# Fitting a minibinder to a tetratricopeptide repeat protein

A surface that mixes nonpolar and charged side chains poses two problems at once: a binder must cover the greasy parts closely without stranding the charges away from water or a partner. This largely helical site, on a Streptomyces tetratricopeptide repeat protein, sets alanine, leucine and valine among arginine, lysine and acidic residues. The binder is an 89-residue minibinder.

Target sequence: MIHAKLGDLTAAEEHLHLALDIHGLDRKRTRAIVLADLGHVQLKRGNSETALATWREFLDCADGVQSVRINDGLTNIAARVTSMPDSRAAAELGERIAARA

Starting binder: MKSTKERSREALDEVRRASGRPSDVLAEVLEMIAEIIAKSDEEPDDDDLARLMFLVGAALRAASRPEAREAARRFSAFLQRVQRERAAQ

In silico complex, binder last:
């Protein structure tokens, strides 16, 4: 039995926070960085709609946050959504990433 | 004394060796881990450590072979120990 359906963002968030226990650190920044990675794994599992929802949450969480890791996440997501030409959700993500630059 | 980066690289190698022919998901997760390790400092910062802990957890769930699951579990335990030691400082 595999509990590796990484589309359950609530369960994934709880697992990561319990395992990491990042004391007093900017949980907003760290959460955003992990959400970017979660979306890539979800996409690899074939869960493209879930991945796009996760990346929307990444963008919301990263709003106003300055970090090299956030910028790397944006670049990687932008590259992935370019390969999804028939998805309105992917196009909207791409536009949000471009507007943030 | 080996750095956290070097020990993580060794732990990743153990998971890779134990995985045989990994599924597409496991292979992708392992490559993501490898990239983070390659770009990290000798003592990874908190962001890299958080990413490694998440992805090693994903690898543990994706691994089907008992040997790979055990190697991934050891990797997870190692990273948790690093995090706890930093929090105590």
């Amino acid at each position: 039995m595999i509990h590796a359906k990484l589309g359950d963002l609530t369960a994934a968030e709880e697992h990561l926070h319990l395992a990491l226990d990042i004391h007093g650190l900017d949980r907003k920044r760290t959460r955003a960085i992990v959400l970017a990675d979660l979306g890539h794994v979800q996409l690899k599992r074939g869960n493209s709609e879930t991945a796009l929802a996760t990346w929307r949450e990444f963008l919301d969480c990263a709003d106003g946050v300055q970090s090299v890791r956030i910028n790397d996440g944006l670049t990687n997501i932008a590259a992935r959504v370019t390969s999804m030409p028939d998805s309105r959700a992917a196009a909207e993500l791409g536009e949000r990433i471009a507007a943030r630059a | 004394m080996k750095s956290t980066k070097e020990r993580s690289r060794e732990a990743l190698d153990e998971v890779r060796r134990a995985s045989g022919r990994p599924s597409d998901v496991l292979a992708e997760v392992l490559e993501m881990i490898a990239e983070i390790i390659a770009k990290s400092d000798e003592e990874p910062d908190d962001d890299d450590l958080a990413r490694l802990m998440f992805l090693v957890g994903a690898a543990l769930r994706a691994a089907s072979r008992p040997e790979a699951r055990e190697a991934a579990r050891r990797f997870s335990a190692f990273l948790q120990r690093v995090q706890r030691e930093r929090a105590a400082q």

All structures here are computed, so every effect on binding is a prediction, not a measurement. Each step mutates the template, the best design so far. Residues belong to the binder unless marked as the target's.

## Step 1: V25N, I36S, A58V, Q83E

V25 rests against target K44 and R45, I36 grazes target D37, A58 has no steady partner, and Q83 brushes target A19 and I22. With these mutations in place, the binder is predicted to underperform the template badly. No reliable pose emerges. Making two nonpolar positions on helix 2 polar may hurt, but the effects cannot be separated.

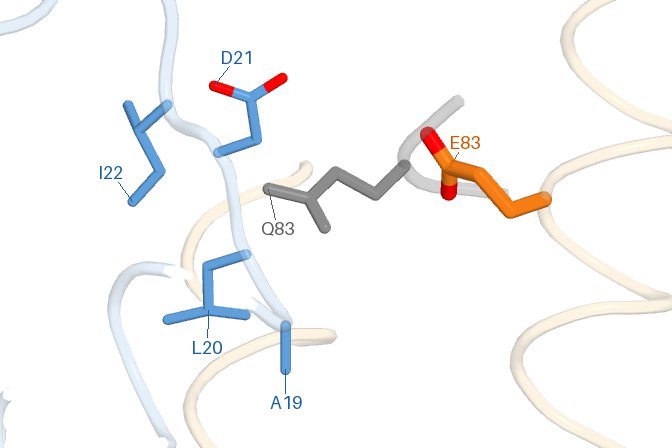
Q83E overlaid on the template pose near target A19 and I22, with the old side chain gray, the new one orange and target residues blue. Throughout, dashed lines are the polar contacts of just the one model drawn; the text goes by what most predictions agree on, which may be fewer bonds.

## Step 2: V25W, M32H, I36Y

On helix 2, V25 meets target K44 and R45, M32 covers target D37 and V41, and I36 skims target D37. Checked in silico, this looks like a major downgrade. The binder finds no convincing placement, perhaps because the rings crowd a face suited to aliphatic side chains.

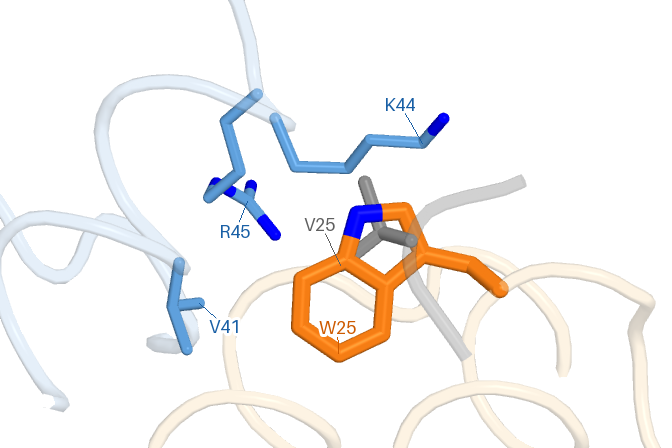
V25W overlaid on the template pose beside target V41, K44 and R45.

## Step 3: D24P

D24, early in helix 2, only brushes target K44. The predicted verdict on D24P is improved binding, and it joins the template. Proline makes the same light contact, while A50 now packs against target A19. Proline often suits a helix's first turn, so the benefit may come from a stiffer backbone.

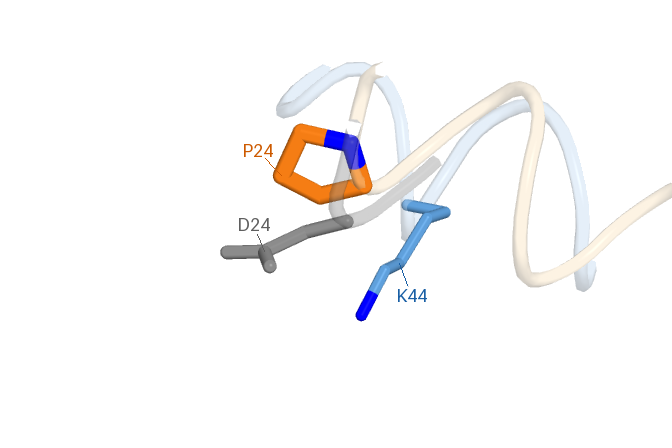
D24P beside target K44.

## Step 4: D47S, D48M, F54L, R61Y

D47 forms salt bridges with target R29 and R69, hydrogen-bonds to target T30 and touches target I33. D48 also pairs with target R69. F54 lies against target A12, L16, V34, D37 and L38, and R61 touches target T10 near target R45. As a result of these mutations, much predicted affinity is lost. The pose becomes uncertain, plausibly because charge pairing and nonpolar packing are disturbed together.

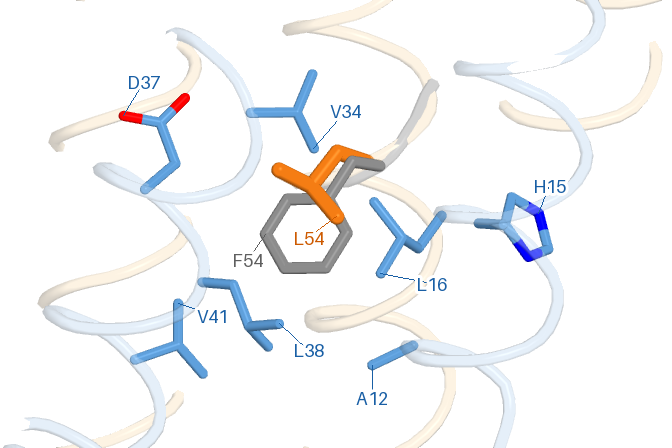
F54L overlaid on the template pose among target L16, V34, D37 and L38.

## Step 5: Q83R

Q83, on helix 4, hydrogen-bonds to the backbone of target L18 and leans on target I22. In the computational screen, Q83R is predicted to weaken binding sharply. Arginine keeps both interactions, and R61 no longer sits close to target R45. These contacts do not explain the drop.

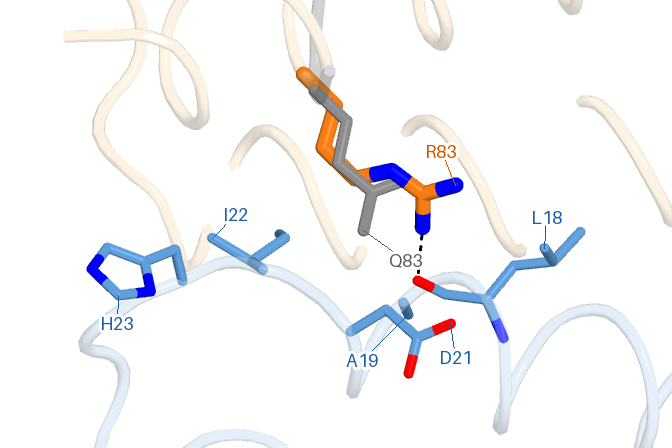
Q83R near target L18, A19 and I22.

## Step 6: A50W, F54L, G57Y

Along helix 3, A50 touches target A19, F54 covers the patch around target L16, V34 and L38, and G57 skims target A11, A12 and H15. With these mutations in place, the modelled binder falls far short of the template. It has no dependable pose; large rings probably overfill the spaces left by alanine and glycine.

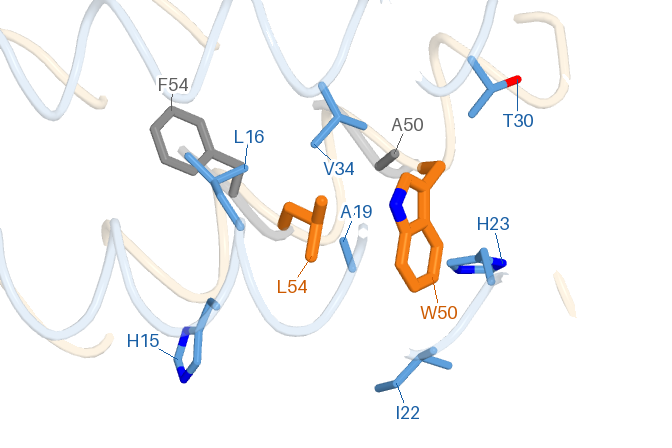
F54L and A50W near target L16, A19, I22 and V34.

## Step 7: G57L

G57 lightly contacts target A11, A12 and H15. Checked in silico, G57L looks like a severe downgrade. This mutation alone leaves the pose unresolved. As with tyrosine, the likely problem is bulk where helix 3 approaches the target closely.

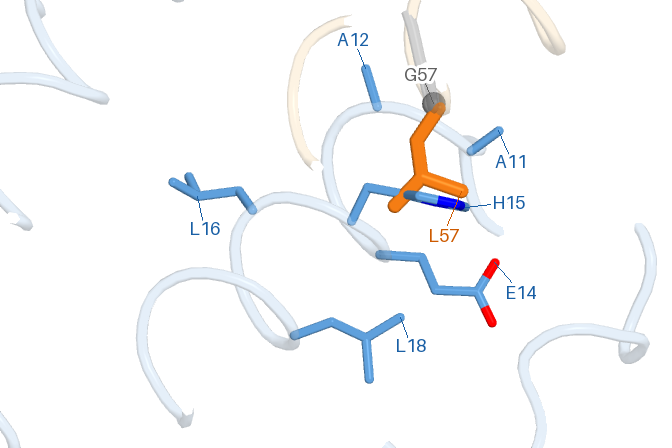
G57L overlaid on the template pose by target A11, A12 and H15.

## Step 8: A18L

A18, on helix 1, makes no lasting target contact. The predicted verdict on A18L is essentially unchanged binding, so the template stays. Leucine also fails to reach the target, which probably explains the indifference.

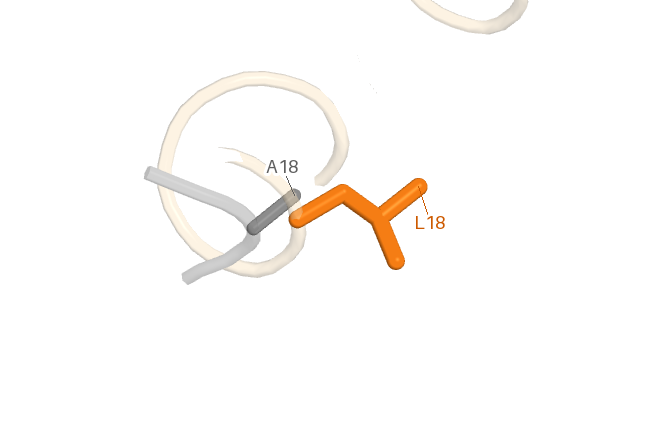
A18L, with no target residue close enough to draw.

## Step 9: E28D, F54Y, R86E

E28 lies against target K44, F54 against the patch around target L16 and L38, and R86 against target H23. As a result of these mutations, predicted affinity falls steeply. No trustworthy pose remains. Tyrosine's hydroxyl may be costly in nonpolar surroundings, though the shortened acid or the charge reversal could also be responsible.

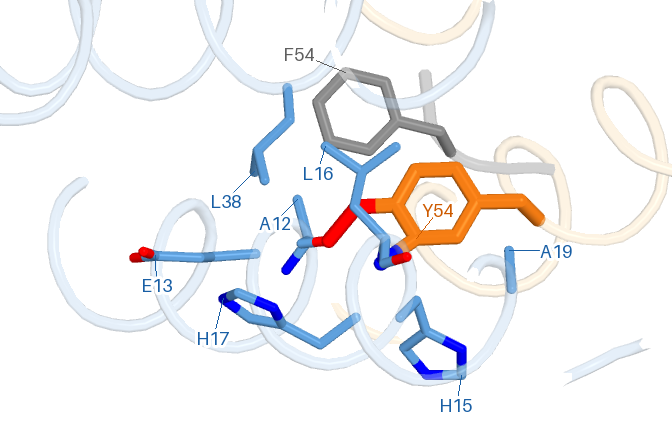
F54Y near target A12, H15, L16 and L38.

## Step 10: A11F, D45E, R61E, Q83R

A11 has no steady target contact, and D45, in a loop, pairs with target R69. R61 touches target T10 near the like charge of target R45, while Q83 holds target L18 and I22. In the screen, this set is predicted to strengthen binding, and it becomes the template.

E61 forms a salt bridge with target R45 and a hydrogen bond to the backbone of target A12. F11 stays off the target, E45 only grazes target R69, and R83 keeps glutamine's contacts. M32 gains target H40, while D47 stops packing on target R69. Turning repulsion into attraction at position 61 is an appealing explanation, but no variant isolates it. Notice that Q83R, harmful alone in the predictions, is carried forward in this company.

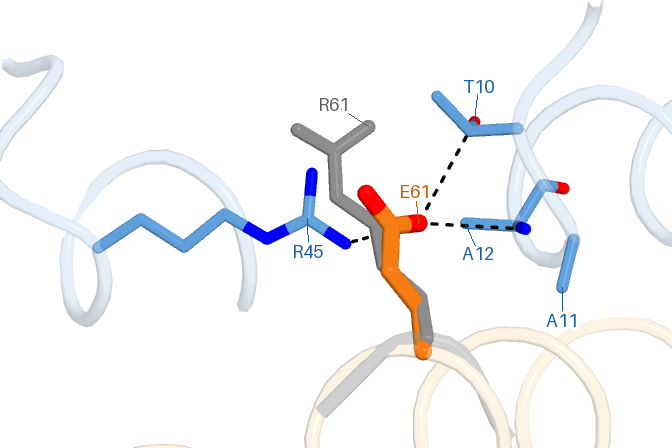
R61E near target T10, A12 and R45.

## Step 11: L55A

L55, on helix 3, only skims target D37 and V41. With L55A in place, the binder is predicted to bind far less well than the template. Alanine makes no steady contact, and other residues lose partners: E28 its salt bridge to target R80, M32 its packing on target H40, and D46 its packing on target L25. Leucine may therefore brace the binder's helices, a role its light target contact would conceal.

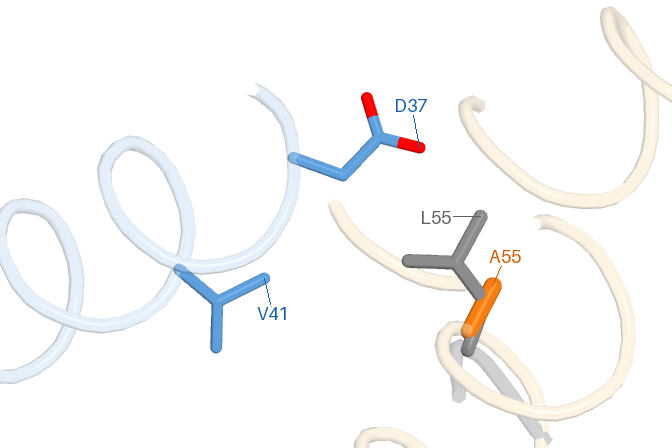
L55A beside target D37 and V41.

## Step 12: V25S, D47E, F54L, A58M

V25 meets target K44 and R45, and D47 engages target R29, T30 and I33. F54 covers its nonpolar patch, and A58 grazes target A12 and V41. Checked in silico, this looks like a large downgrade. No credible pose is found. Altered side-chain sizes across the interface may spoil the fit, with no single culprit identifiable.

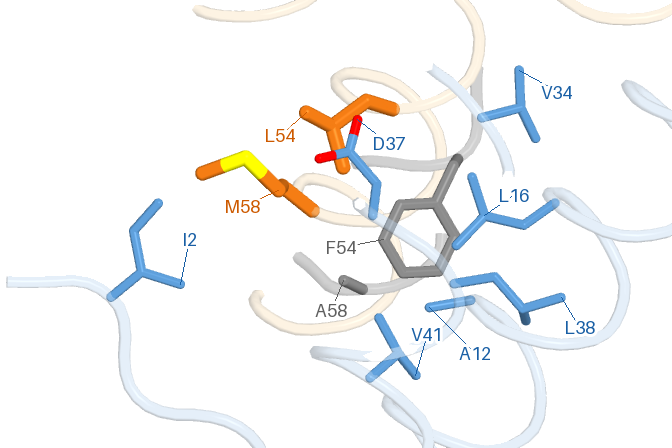
F54L and A58M near target A12, L16, L38 and V41.

## Step 13: S8T, D13E, A72L

S8 and D13 on helix 1 and A72 on helix 4 lack steady target contacts. The predicted verdict is about the same binding, and the template is kept. The replacements likewise stay clear of the target, presumably why little changes, although M53 picks up target I22.

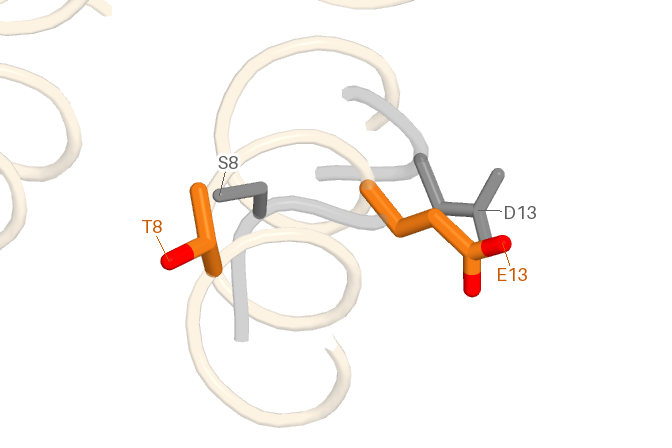
S8T and D13E, with no target residue close enough to draw.

## Step 14: R7Q, K39G, M53L

R7 and K39 have no consistent target partners, while M53 rests on target L18 and A19. As a result of these mutations, predicted affinity is gained, and all three enter the template.

L53 packs against target H15 and L18, G39 brushes target R69, and Q7 remains out of contact. E61 adds packing on target A12, and R83 adds packing and a backbone hydrogen bond at target A19. D46, A50 and Q80 lose their packing on target L25, A19 and L18, respectively. Leucine may fit more snugly, or removing positive charges may ease the approach to the target's arginines; the credit cannot be divided.

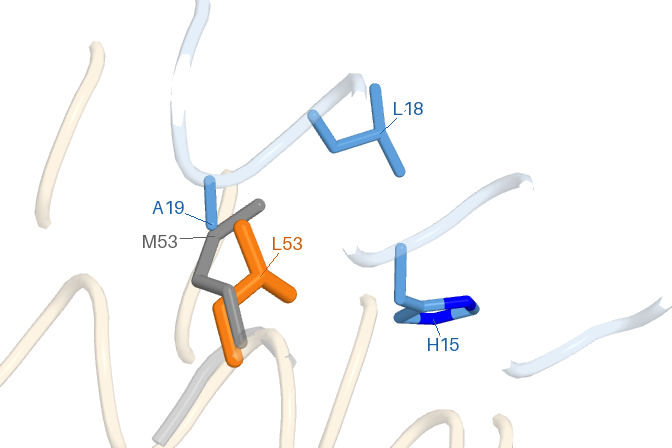
M53L near target H15, L18 and A19.

## Step 15: D48M, F54L, E61A, S76A

D48 pairs with target R69, and F54 covers its patch. E61 engages target T10, A12 and R45, and S76 hydrogen-bonds to target H15. In the screen, this set is predicted to weaken binding greatly. The pose is no longer well defined, as might follow from removing polar anchors while shrinking F54.

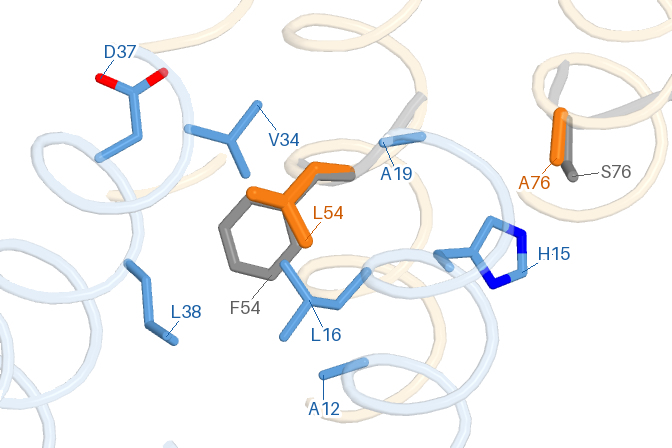
F54L and S76A overlaid on the template pose near target H15, L16 and V34.

## Step 16: L53V, L55F, L60N, E61I

L53 touches target H15 and L18, L55 target D37, and L60 target A11, while E61 links target T10, A12 and R45. With these mutations in place, the modelled binder trails the template by a wide margin.

The pose shifts. V53 and N60 lose steady contact, and I61 merely skims target A12 and H15. F55 packs on target D37 and V41, but V25, V29 and M32 release target K44, V41 and H40, respectively. Losing helix 3's anchors, or wedging in a ring, may unseat helix 2.

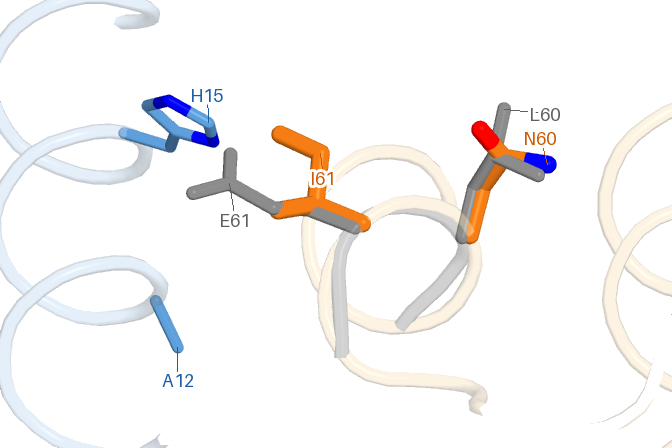
E61I and L60N near target A12 and H15, with the old binder laid onto the new pose.

## Step 17: P24E, E28D, M32Y, A58I

P24 brushes target K44, and E28 packs against it. M32 spans target D37, H40 and V41, and A58 grazes target A12, V41 and R45. Checked in silico, this looks like a substantial downgrade. No placement is convincing. Crowding near target V41 and the loss of proline are both plausible causes.

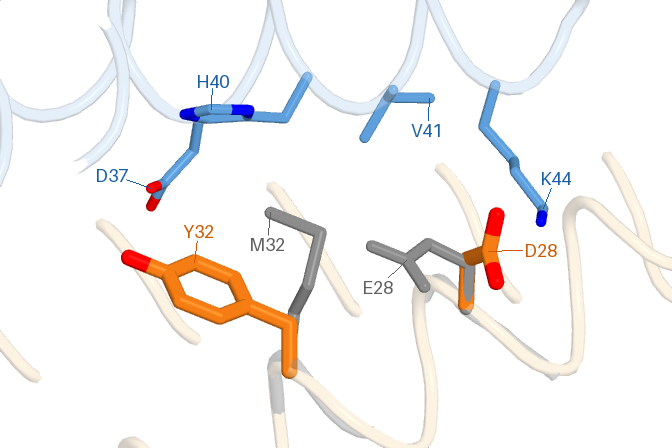
M32Y and E28D overlaid on the template pose near target D37, H40, V41 and K44.

## Step 18: A58S

A58 sits in light contact with target A12, V41 and R45. The predicted verdict on A58S is greatly reduced binding. One added hydroxyl leaves no reliable pose. Together with the variants carrying valine, methionine or isoleucine here, this suggests a tight space that tolerates neither polarity nor bulk.

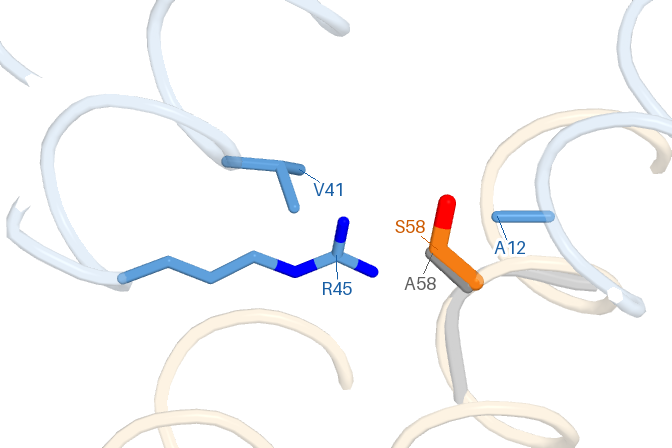
A58S overlaid on the template pose near target A12, V41 and R45.

## What this target wants from a binder

The best design comes from step 14 and carries R7Q, A11F, D24P, K39G, D45E, M53L, R61E and Q83R. It is predicted to bind far better than the starting binder, with a confidently modelled interface.

Final binder: MKSTKEQSREFLDEVRRASGRPSPVLAEVLEMIAEIIAGSDEEPEDDDLARLLFLVGAALEAASRPEAREAARRFSAFLQRVRRERAAQ

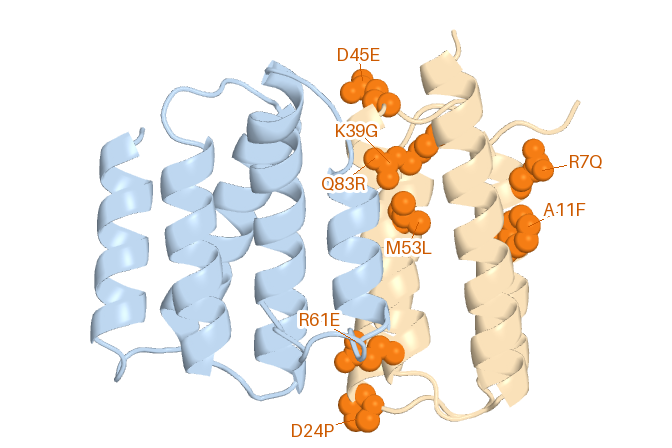
The final complex, with the target pale blue, the binder pale orange and side chains that differ from the start as orange spheres.

The predictions favor a closely fitted, largely nonpolar helix 3. F54 covers target L16, V34 and L38; every variant replacing it fares much worse, though always alongside other mutations. L53 meets target H15 and L18, and L60 meets target A11. Single mutations give the firmest guidance: keep leucine at 55, glycine at 57 and alanine at 58, however slight their contacts appear. On helix 2, proline is favored at 24, while V25, E28, V29 and M32 lie along the target from D37 to R45.

Around this center, the models favor complementary charges: D47 for target R29, D48 for target R69, E61 for target R45, and R51 for target D37. On helix 4, S76 hydrogen-bonds to target H15 and R83 to the backbone of target L18 and A19, although arginine's value depends on its context.

The predictions argue against bulk at 57, bulk or polarity at 58 and shrinking L55, and, less directly, against removing the acidic anchors or crowding helix 2 with rings. Mutations confined to positions away from the target are predicted to change little.